Researcher: What is the target, and where does the binder sit?

Modeller: It is a DUF4274 domain-containing protein from Paracoccaceae. A 72-residue minibinder lies against a site made of helices and loops, including the target's C-terminal tail. Every structure and binding outcome here is computed, not measured.

Researcher: The target sequence is: MAAFAAMDWNNSSEREQLDAVRRARPDELNQILCEYDWSLYPETVLGWASAQRGITLCAAITGFFNADPMRFNYLPRSDVPAQYHGICRLLDTMAQRVNAGFYLPNVTHIPCIQQKTLRAWMHYQQEDVIDNRRGRWVFEDELIAPLLNPVSQSVSGQAGRSEPEASGFPDLGALVKPLMNF

The starting binder is: SYDIVRHAFDVFSFYVDGFLYPSYEEFKRLFRELGLTKEQIRAVLERQRDRARERGDPYAADVTSHLRELEA

Here is the predicted structure of the unmutated complex.
Amino acid sequence: MAAFAAMDWNNSSEREQLDAVRRARPDELNQILCEYDWSLYPETVLGWASAQRGITLCAAITGFFNADPMRFNYLPRSDVPAQYHGICRLLDTMAQRVNAGFYLPNVTHIPCIQQKTLRAWMHYQQEDVIDNRRGRWVFEDELIAPLLNPVSQSVSGQAGRSEPEASGFPDLGALVKPLMNF
Amino acid sequence: SYDIVRHAFDVFSFYVDGFLYPSYEEFKRLFRELGLTKEQIRAVLERQRDRARERGDPYAADVTSHLRELEA
Repeated sequence: MAAFAAMDWNNSSEREQLDAVRRARPDELNQILCEYDWSLYPETVLGWASAQRGITLCAAITGFFNADPMRFNYLPRSDVPAQYHGICRLLDTMAQRVNAGFYLPNVTHIPCIQQKTLRAWMHYQQEDVIDNRRGRWVFEDELIAPLLNPVSQSVSGQAGRSEPEASGFPDLGALVKPLMNF
Repeated sequence: SYDIVRHAFDVFSFYVDGFLYPSYEEFKRLFRELGLTKEQIRAVLERQRDRARERGDPYAADVTSHLRELEA
């Protein structure tokens, strides 16, 4: 049986990937939530990983935003294209677990690639109240606040980064190629 | 009630607020996937141009160029 780190995710079957995550340690599951390509088998692989104890809030939120959920957030459920129904149900479940306090609180830092995205998302949630509108996925402010605090500034300064920080979202074209999304 | 133009505008605004500044090709793919007509795409781009102008964002010039490319 190959080690989790040696697995060729782009050439493995759905069953092989599921078997791998069912044997994975919590640190490996947190890594897969942050890095998994949603064009592969997100319902199977991330459906298992996001349900496990030992998952951090940071990894769950990172995985959530890697699905590019804004494209569906205000769309009536009947208007979501059929190929995305399973992805949206997975996002429903992940958001419910975030709001239920299922995931381990972030103790030290937030991945830099998702901070701008999370800030924008929470801003639109605030605007929704003013606009008398509700998105499909709403996060509780109190559970999200630790991810927005500037603990990650020490991480962002360690490499002397001068370039703009990526939002962590795929480009707009990634939405039309879910199985081929890079 | 549901409004596809407002929805597409909010998606586009979300990317801009994340500092992604969609290119002409990138917005075309999103709008095609959402099923927008040319008239609806124009409406989205005009709202984005106006939003950028109100905010003093130089991206307004890019959106104006996108409107020209749409009409070509």

What does E26→S do in the binder's second helix?

Modeller: E26 rests against target L172, close to the negatively charged D171. Predicted affinity rises sharply, and this becomes the working design. S26 and binder P22 both meet target M180. Relief of charge repulsion probably helps.

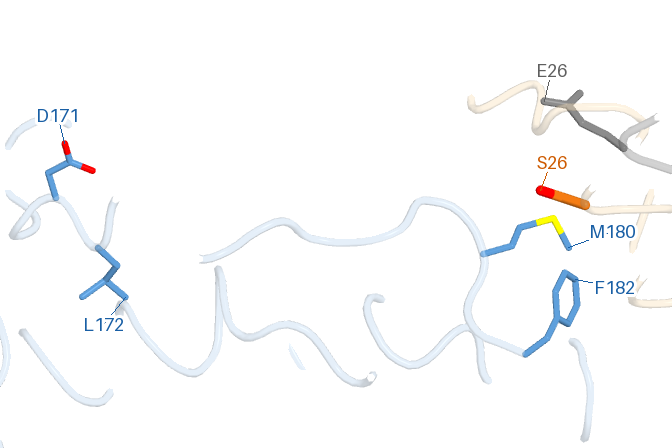
E26→S near target D171, L172 and M180, with the old side chain gray, the new orange and target residues blue. Only one of the repeated predictions is pictured each time, with dashes for its possible hydrogen bonds; the description keeps to bonds found in a majority of the models.

Researcher: And D10→A, in the first helix?

Modeller: D10 touches target Y124 and forms a salt bridge with R133. The variant comes out far behind in the prediction, so D10 stays. No reliable placement emerges, perhaps because alanine is too short to reach either partner.

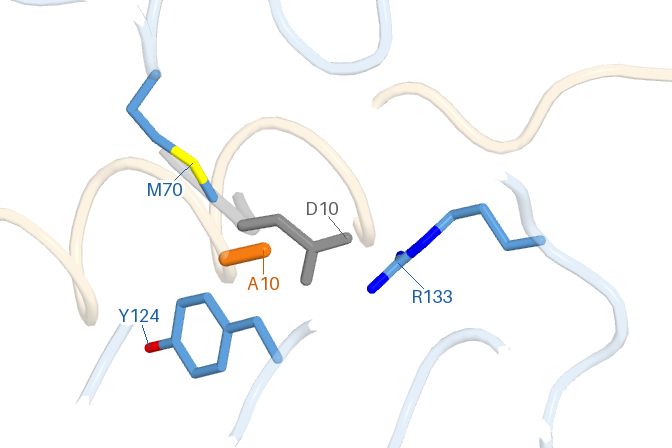
D10→A beside target M70, Y124 and R133.

Researcher: What about Y15→N/L20→I?

Modeller: Y15, in the first helix, hydrogen-bonds to target D68 and lies against M180; the binder's loop residue L20 grazes target T117. Predicted affinity falls steeply, and the pair is dropped. N15 hardly reaches D68, and I20 has no lasting contact. Losing tyrosine's reach is a plausible cause, though the replacements are not separated.

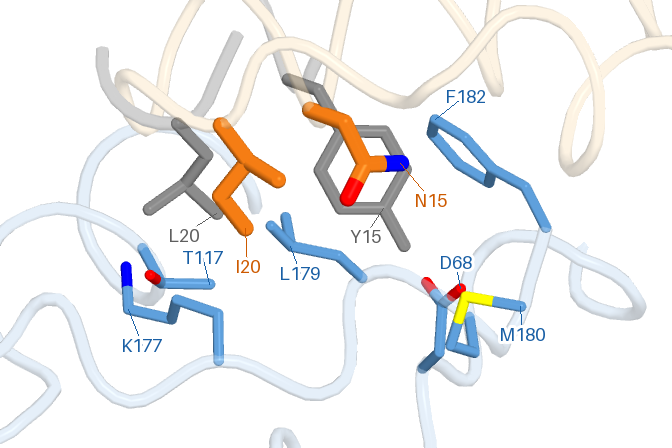
Y15→N/L20→I with target D68, T117 and M180.

Researcher: How does S13→F/F14→V fare?

Modeller: On the first helix, S13 brushes target Y124, while F14 nestles among M70, T117, A120, W121 and Y124. The prediction puts this far behind the working design, with no dependable pose. Valine probably cannot fill that hydrophobic pocket, although the added bulk at 13 may also interfere.

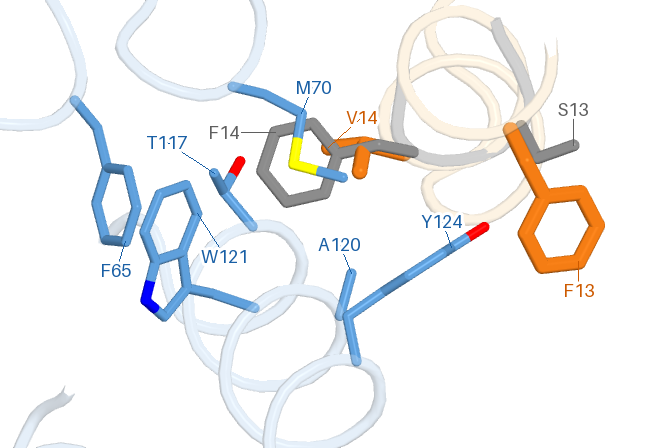
S13→F/F14→V laid onto the earlier pose, with target M70, W121 and Y124.

Researcher: What happens with D10→R/G18→A?

Modeller: D10 pairs with target R133, and G18, at the first helix's end, skims target K116. Predicted affinity rises, and both replacements are kept. R10 lies along target Y74 and R133 despite the like charge, A18 lightly touches K116 and A120, and binder F14 and D17 regain hydrogen bonds to target Y124 that the starting design has. Arginine's long chain may supply packing and alanine may steady the helix, but neither earns sole credit.

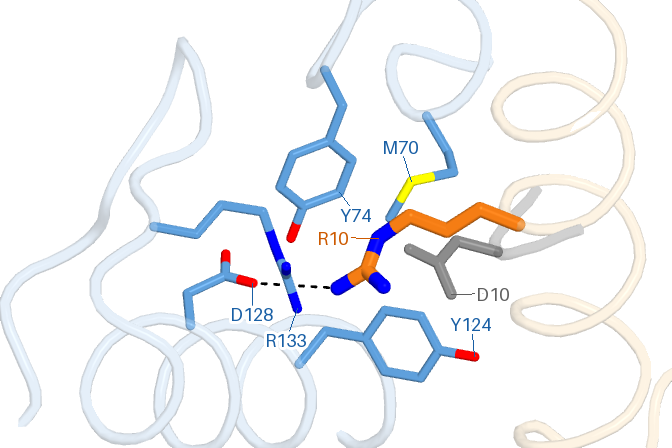
D10→R among target Y74, Y124 and R133.

Researcher: And S23→T/L34→G?

Modeller: Loop residue S23 hydrogen-bonds to the backbone of target N181; L34, in the second helix, just reaches target R71 and L75. This step comes out far behind in the prediction and is set aside. The binder shifts, T23 and G34 only graze the target, and binder Y15 loses its bond to target D68. Glycine may loosen the helix.

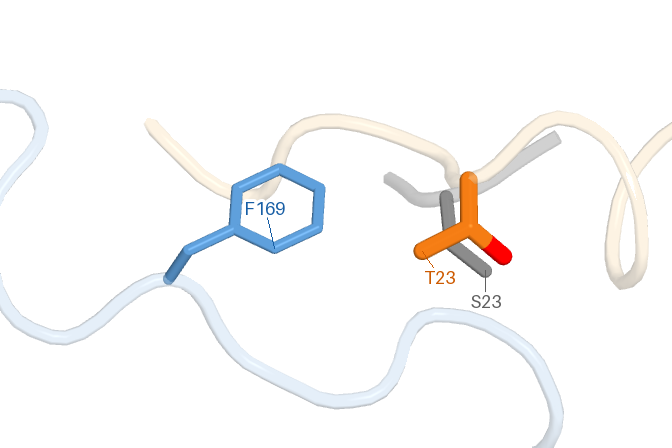
S23→T near target F169, with the old binder laid onto the new pose.

Researcher: What does H7→L do in the first helix?

Modeller: H7 hydrogen-bonds to the backbone of target R71 and leans on Y74 and L75. Predicted affinity is essentially unchanged, so H7 stays. Leucine keeps the packing without the bond. Binder Y15 also loses its bond to target D68, but R10 gains polar contacts, including a salt bridge to target E127, which may compensate.

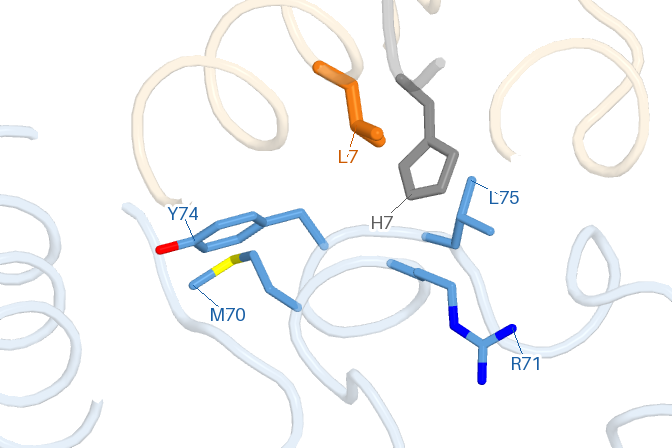
H7→L beside target R71, Y74 and L75.

Researcher: And H7→F?

Modeller: Starting from the same histidine contacts, predicted affinity falls a long way, and H7 again stays. Like leucine, phenylalanine touches target Y74 and L75 without the backbone bond. The contacts do not explain the difference.

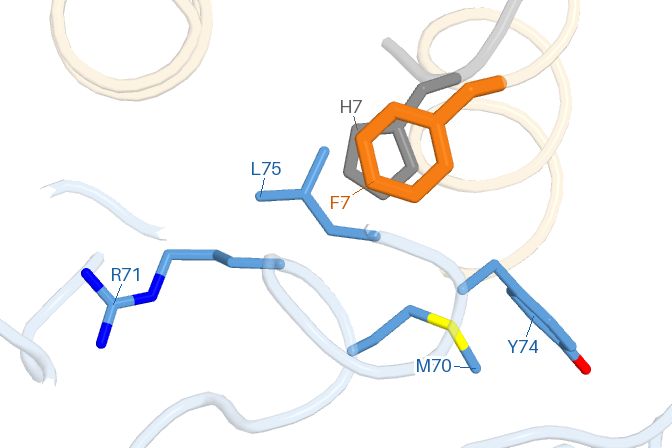
H7→F beside target R71, Y74 and L75.

Researcher: What about F14→Y/D17→I/A18→M/L20→Q?

Modeller: F14 fills its pocket, D17 bonds to target Y124, A18 brushes target K116 and A120, and L20 contacts target K116 and F182. The set comes out far behind in the prediction and is discarded. The binder has no trustworthy placement. A hydroxyl might crowd the pocket, but any of the four could be responsible.

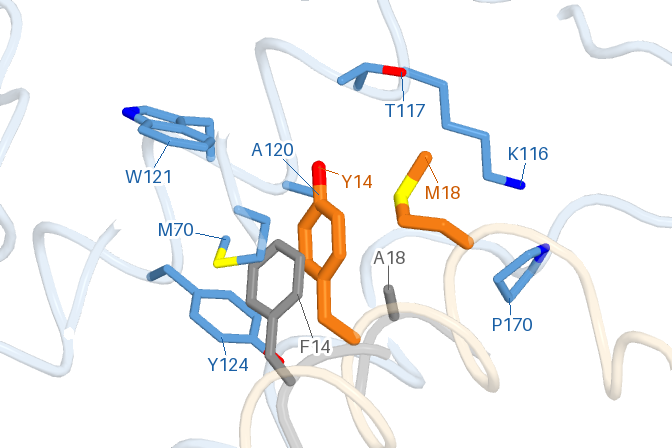
F14→Y/A18→M with target M70, K116, A120 and Y124.

Researcher: How does H7→Y/R10→D/S23→L/L34→M compare?

Modeller: H7 and S23 bond to the target backbone, R10 lies on target Y74 and R133, and L34 grazes target R71 and L75. Predicted affinity falls heavily, leaving the working design unchanged. The binder sits differently, with L23 on target F169. Y7 keeps the backbone bond and D10 restores the R133 salt bridge, so those bonds alone seem insufficient.

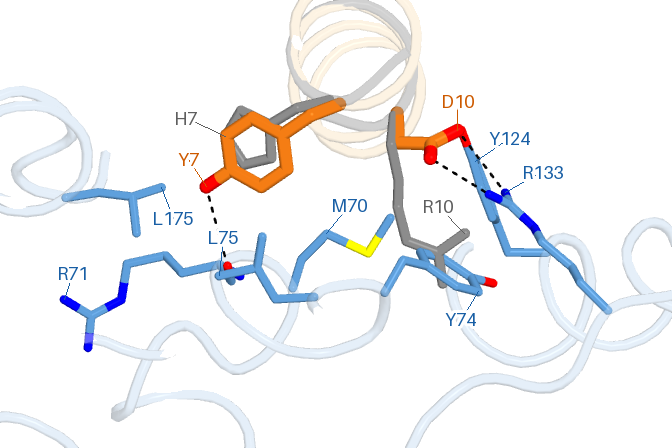
H7→Y/R10→D near target R71, Y74 and R133, with the old binder laid onto the new pose.

Researcher: And Y15→F/L34→E?

Modeller: Y15 bonds to target D68 and touches M180 and F182, while L34 makes only glancing contact. In the prediction the pair lands far behind and is not kept. The pose moves, with F15 against target D68 and L172 and E34 scarcely reaching target L75. The missing hydroxyl plausibly matters, though E34 may contribute.

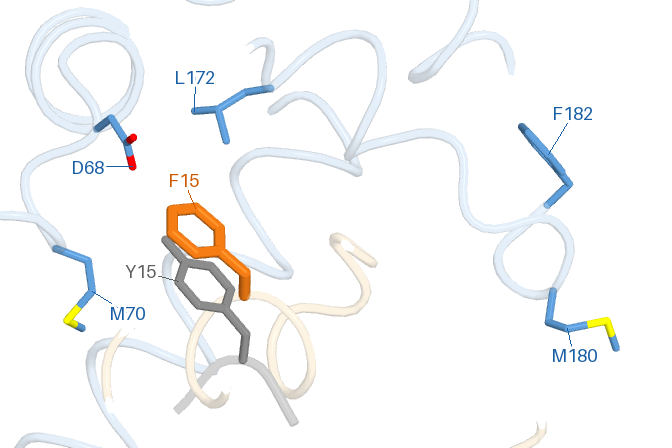
Y15→F with target D68, L172, M180 and F182.

Researcher: What comes of R10→K/S23→T/F27→I/L34→G?

Modeller: R10, S23 and L34 have the contacts just described, and F27, in the second helix, skims target M180. Predicted affinity falls markedly, so none carries forward. In a shifted pose, K10 meets target Y74 and Y124, while the other three make no stable contact. Binder E33 leaves target Y84, again suggesting that a neighbouring glycine unsettles the helix.

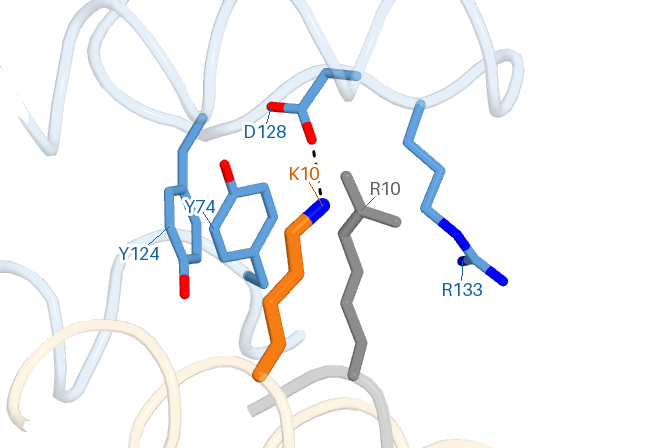
R10→K among target Y74, Y124 and R133.

Researcher: What about F19→G, in the loop after the first helix?

Modeller: F19 only brushes target K116. The variant comes out ahead in the prediction and becomes the working design. G19 brushes K116 too, so the contacts offer no explanation. Glycine may let the loop turn more easily.

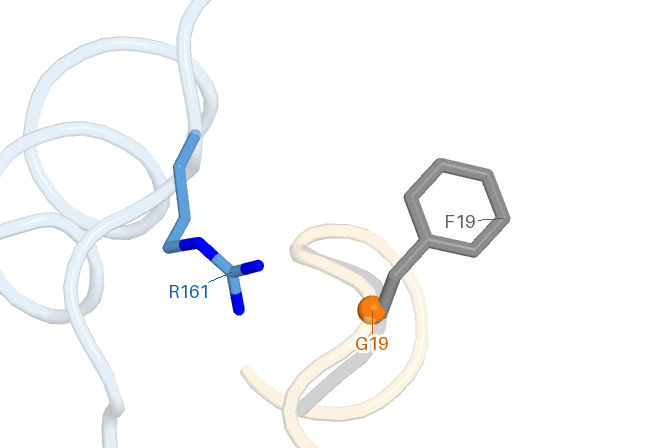
F19→G with target R161.

Researcher: And L20→I alone?

Modeller: L20 now sits against target I113, K116 and F182. Predicted affinity falls, and leucine stays. I20 contacts I113 and L172 as the binder shifts, and binder Y15 and P22 lose target F182. Branching nearer the backbone may distort the loop that holds the target's tail.

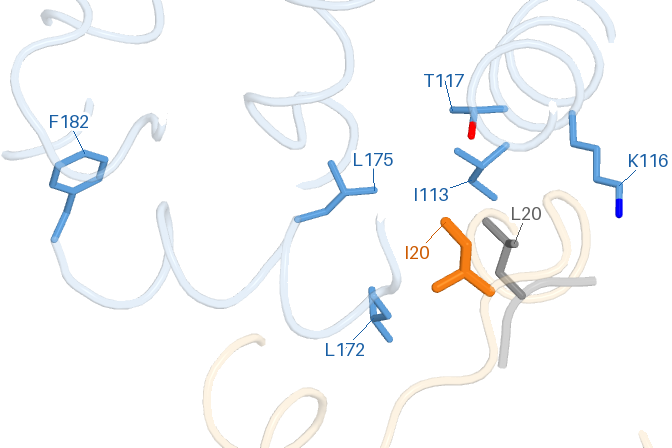
L20→I among target I113, K116, L172 and F182.

Researcher: What does Y2→F/S23→T/F27→L/A61→D do?

Modeller: Y2, near the N-terminus, rests on target L75 and P76, and S23 shares a backbone hydrogen bond with target N181. F27 and the fourth helix's A61 have no persistent target contact. Predicted affinity rises, and all four are kept. F2 retains its partners, T23 grazes target F182, and L27 and D61 stay off the interface. Binder R10 gains target Y124, but the contacts single out no cause.

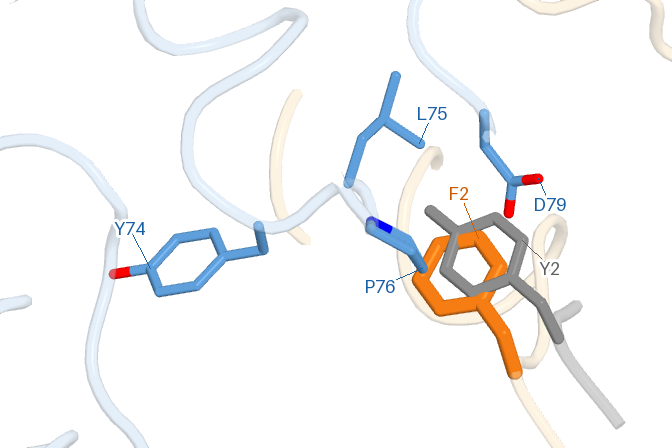
Y2→F beside target L75 and P76.

Researcher: Which design stands highest overall?

Modeller: The one carrying Y2→F/D10→R/G18→A/F19→G/S23→T/E26→S/F27→L/A61→D, far ahead of the start in the prediction: SFDIVRHAFRVFSFYVDAGLYPTYESLKRLFRELGLTKEQIRAVLERQRDRARERGDPYADDVTSHLRELEA

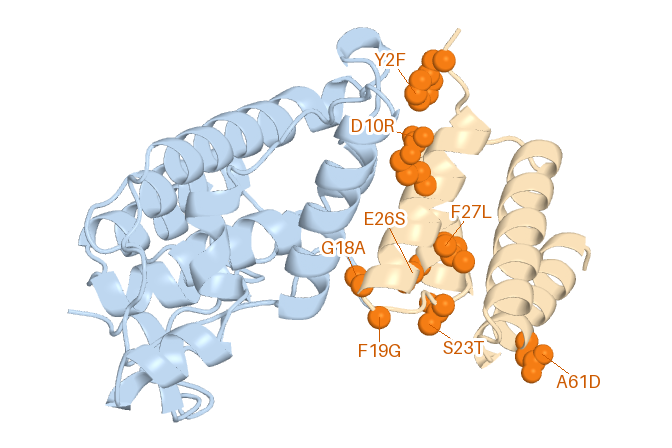
The final complex, with the target pale blue, the binder pale orange and changed side chains as orange spheres.

Researcher: What does this target want from a binder?

Modeller: The predictions favor a first helix with phenylalanine at 14 in the hydrophobic pocket and tyrosine at 15 bonding to target D68. Histidine or leucine suits position 7, and arginine at 10 does well alongside alanine at 18. Beyond that helix, they favor glycine at 19, leucine at 20 against target F182, and a small, neutral serine at 26 by the target's tail.

They disfavor phenylalanine at 7, alanine at 10, isoleucine at 20 and glutamate at 26. Every variant replacing binder F14, Y15 or L34 also comes out far behind in the prediction, though always with other replacements present.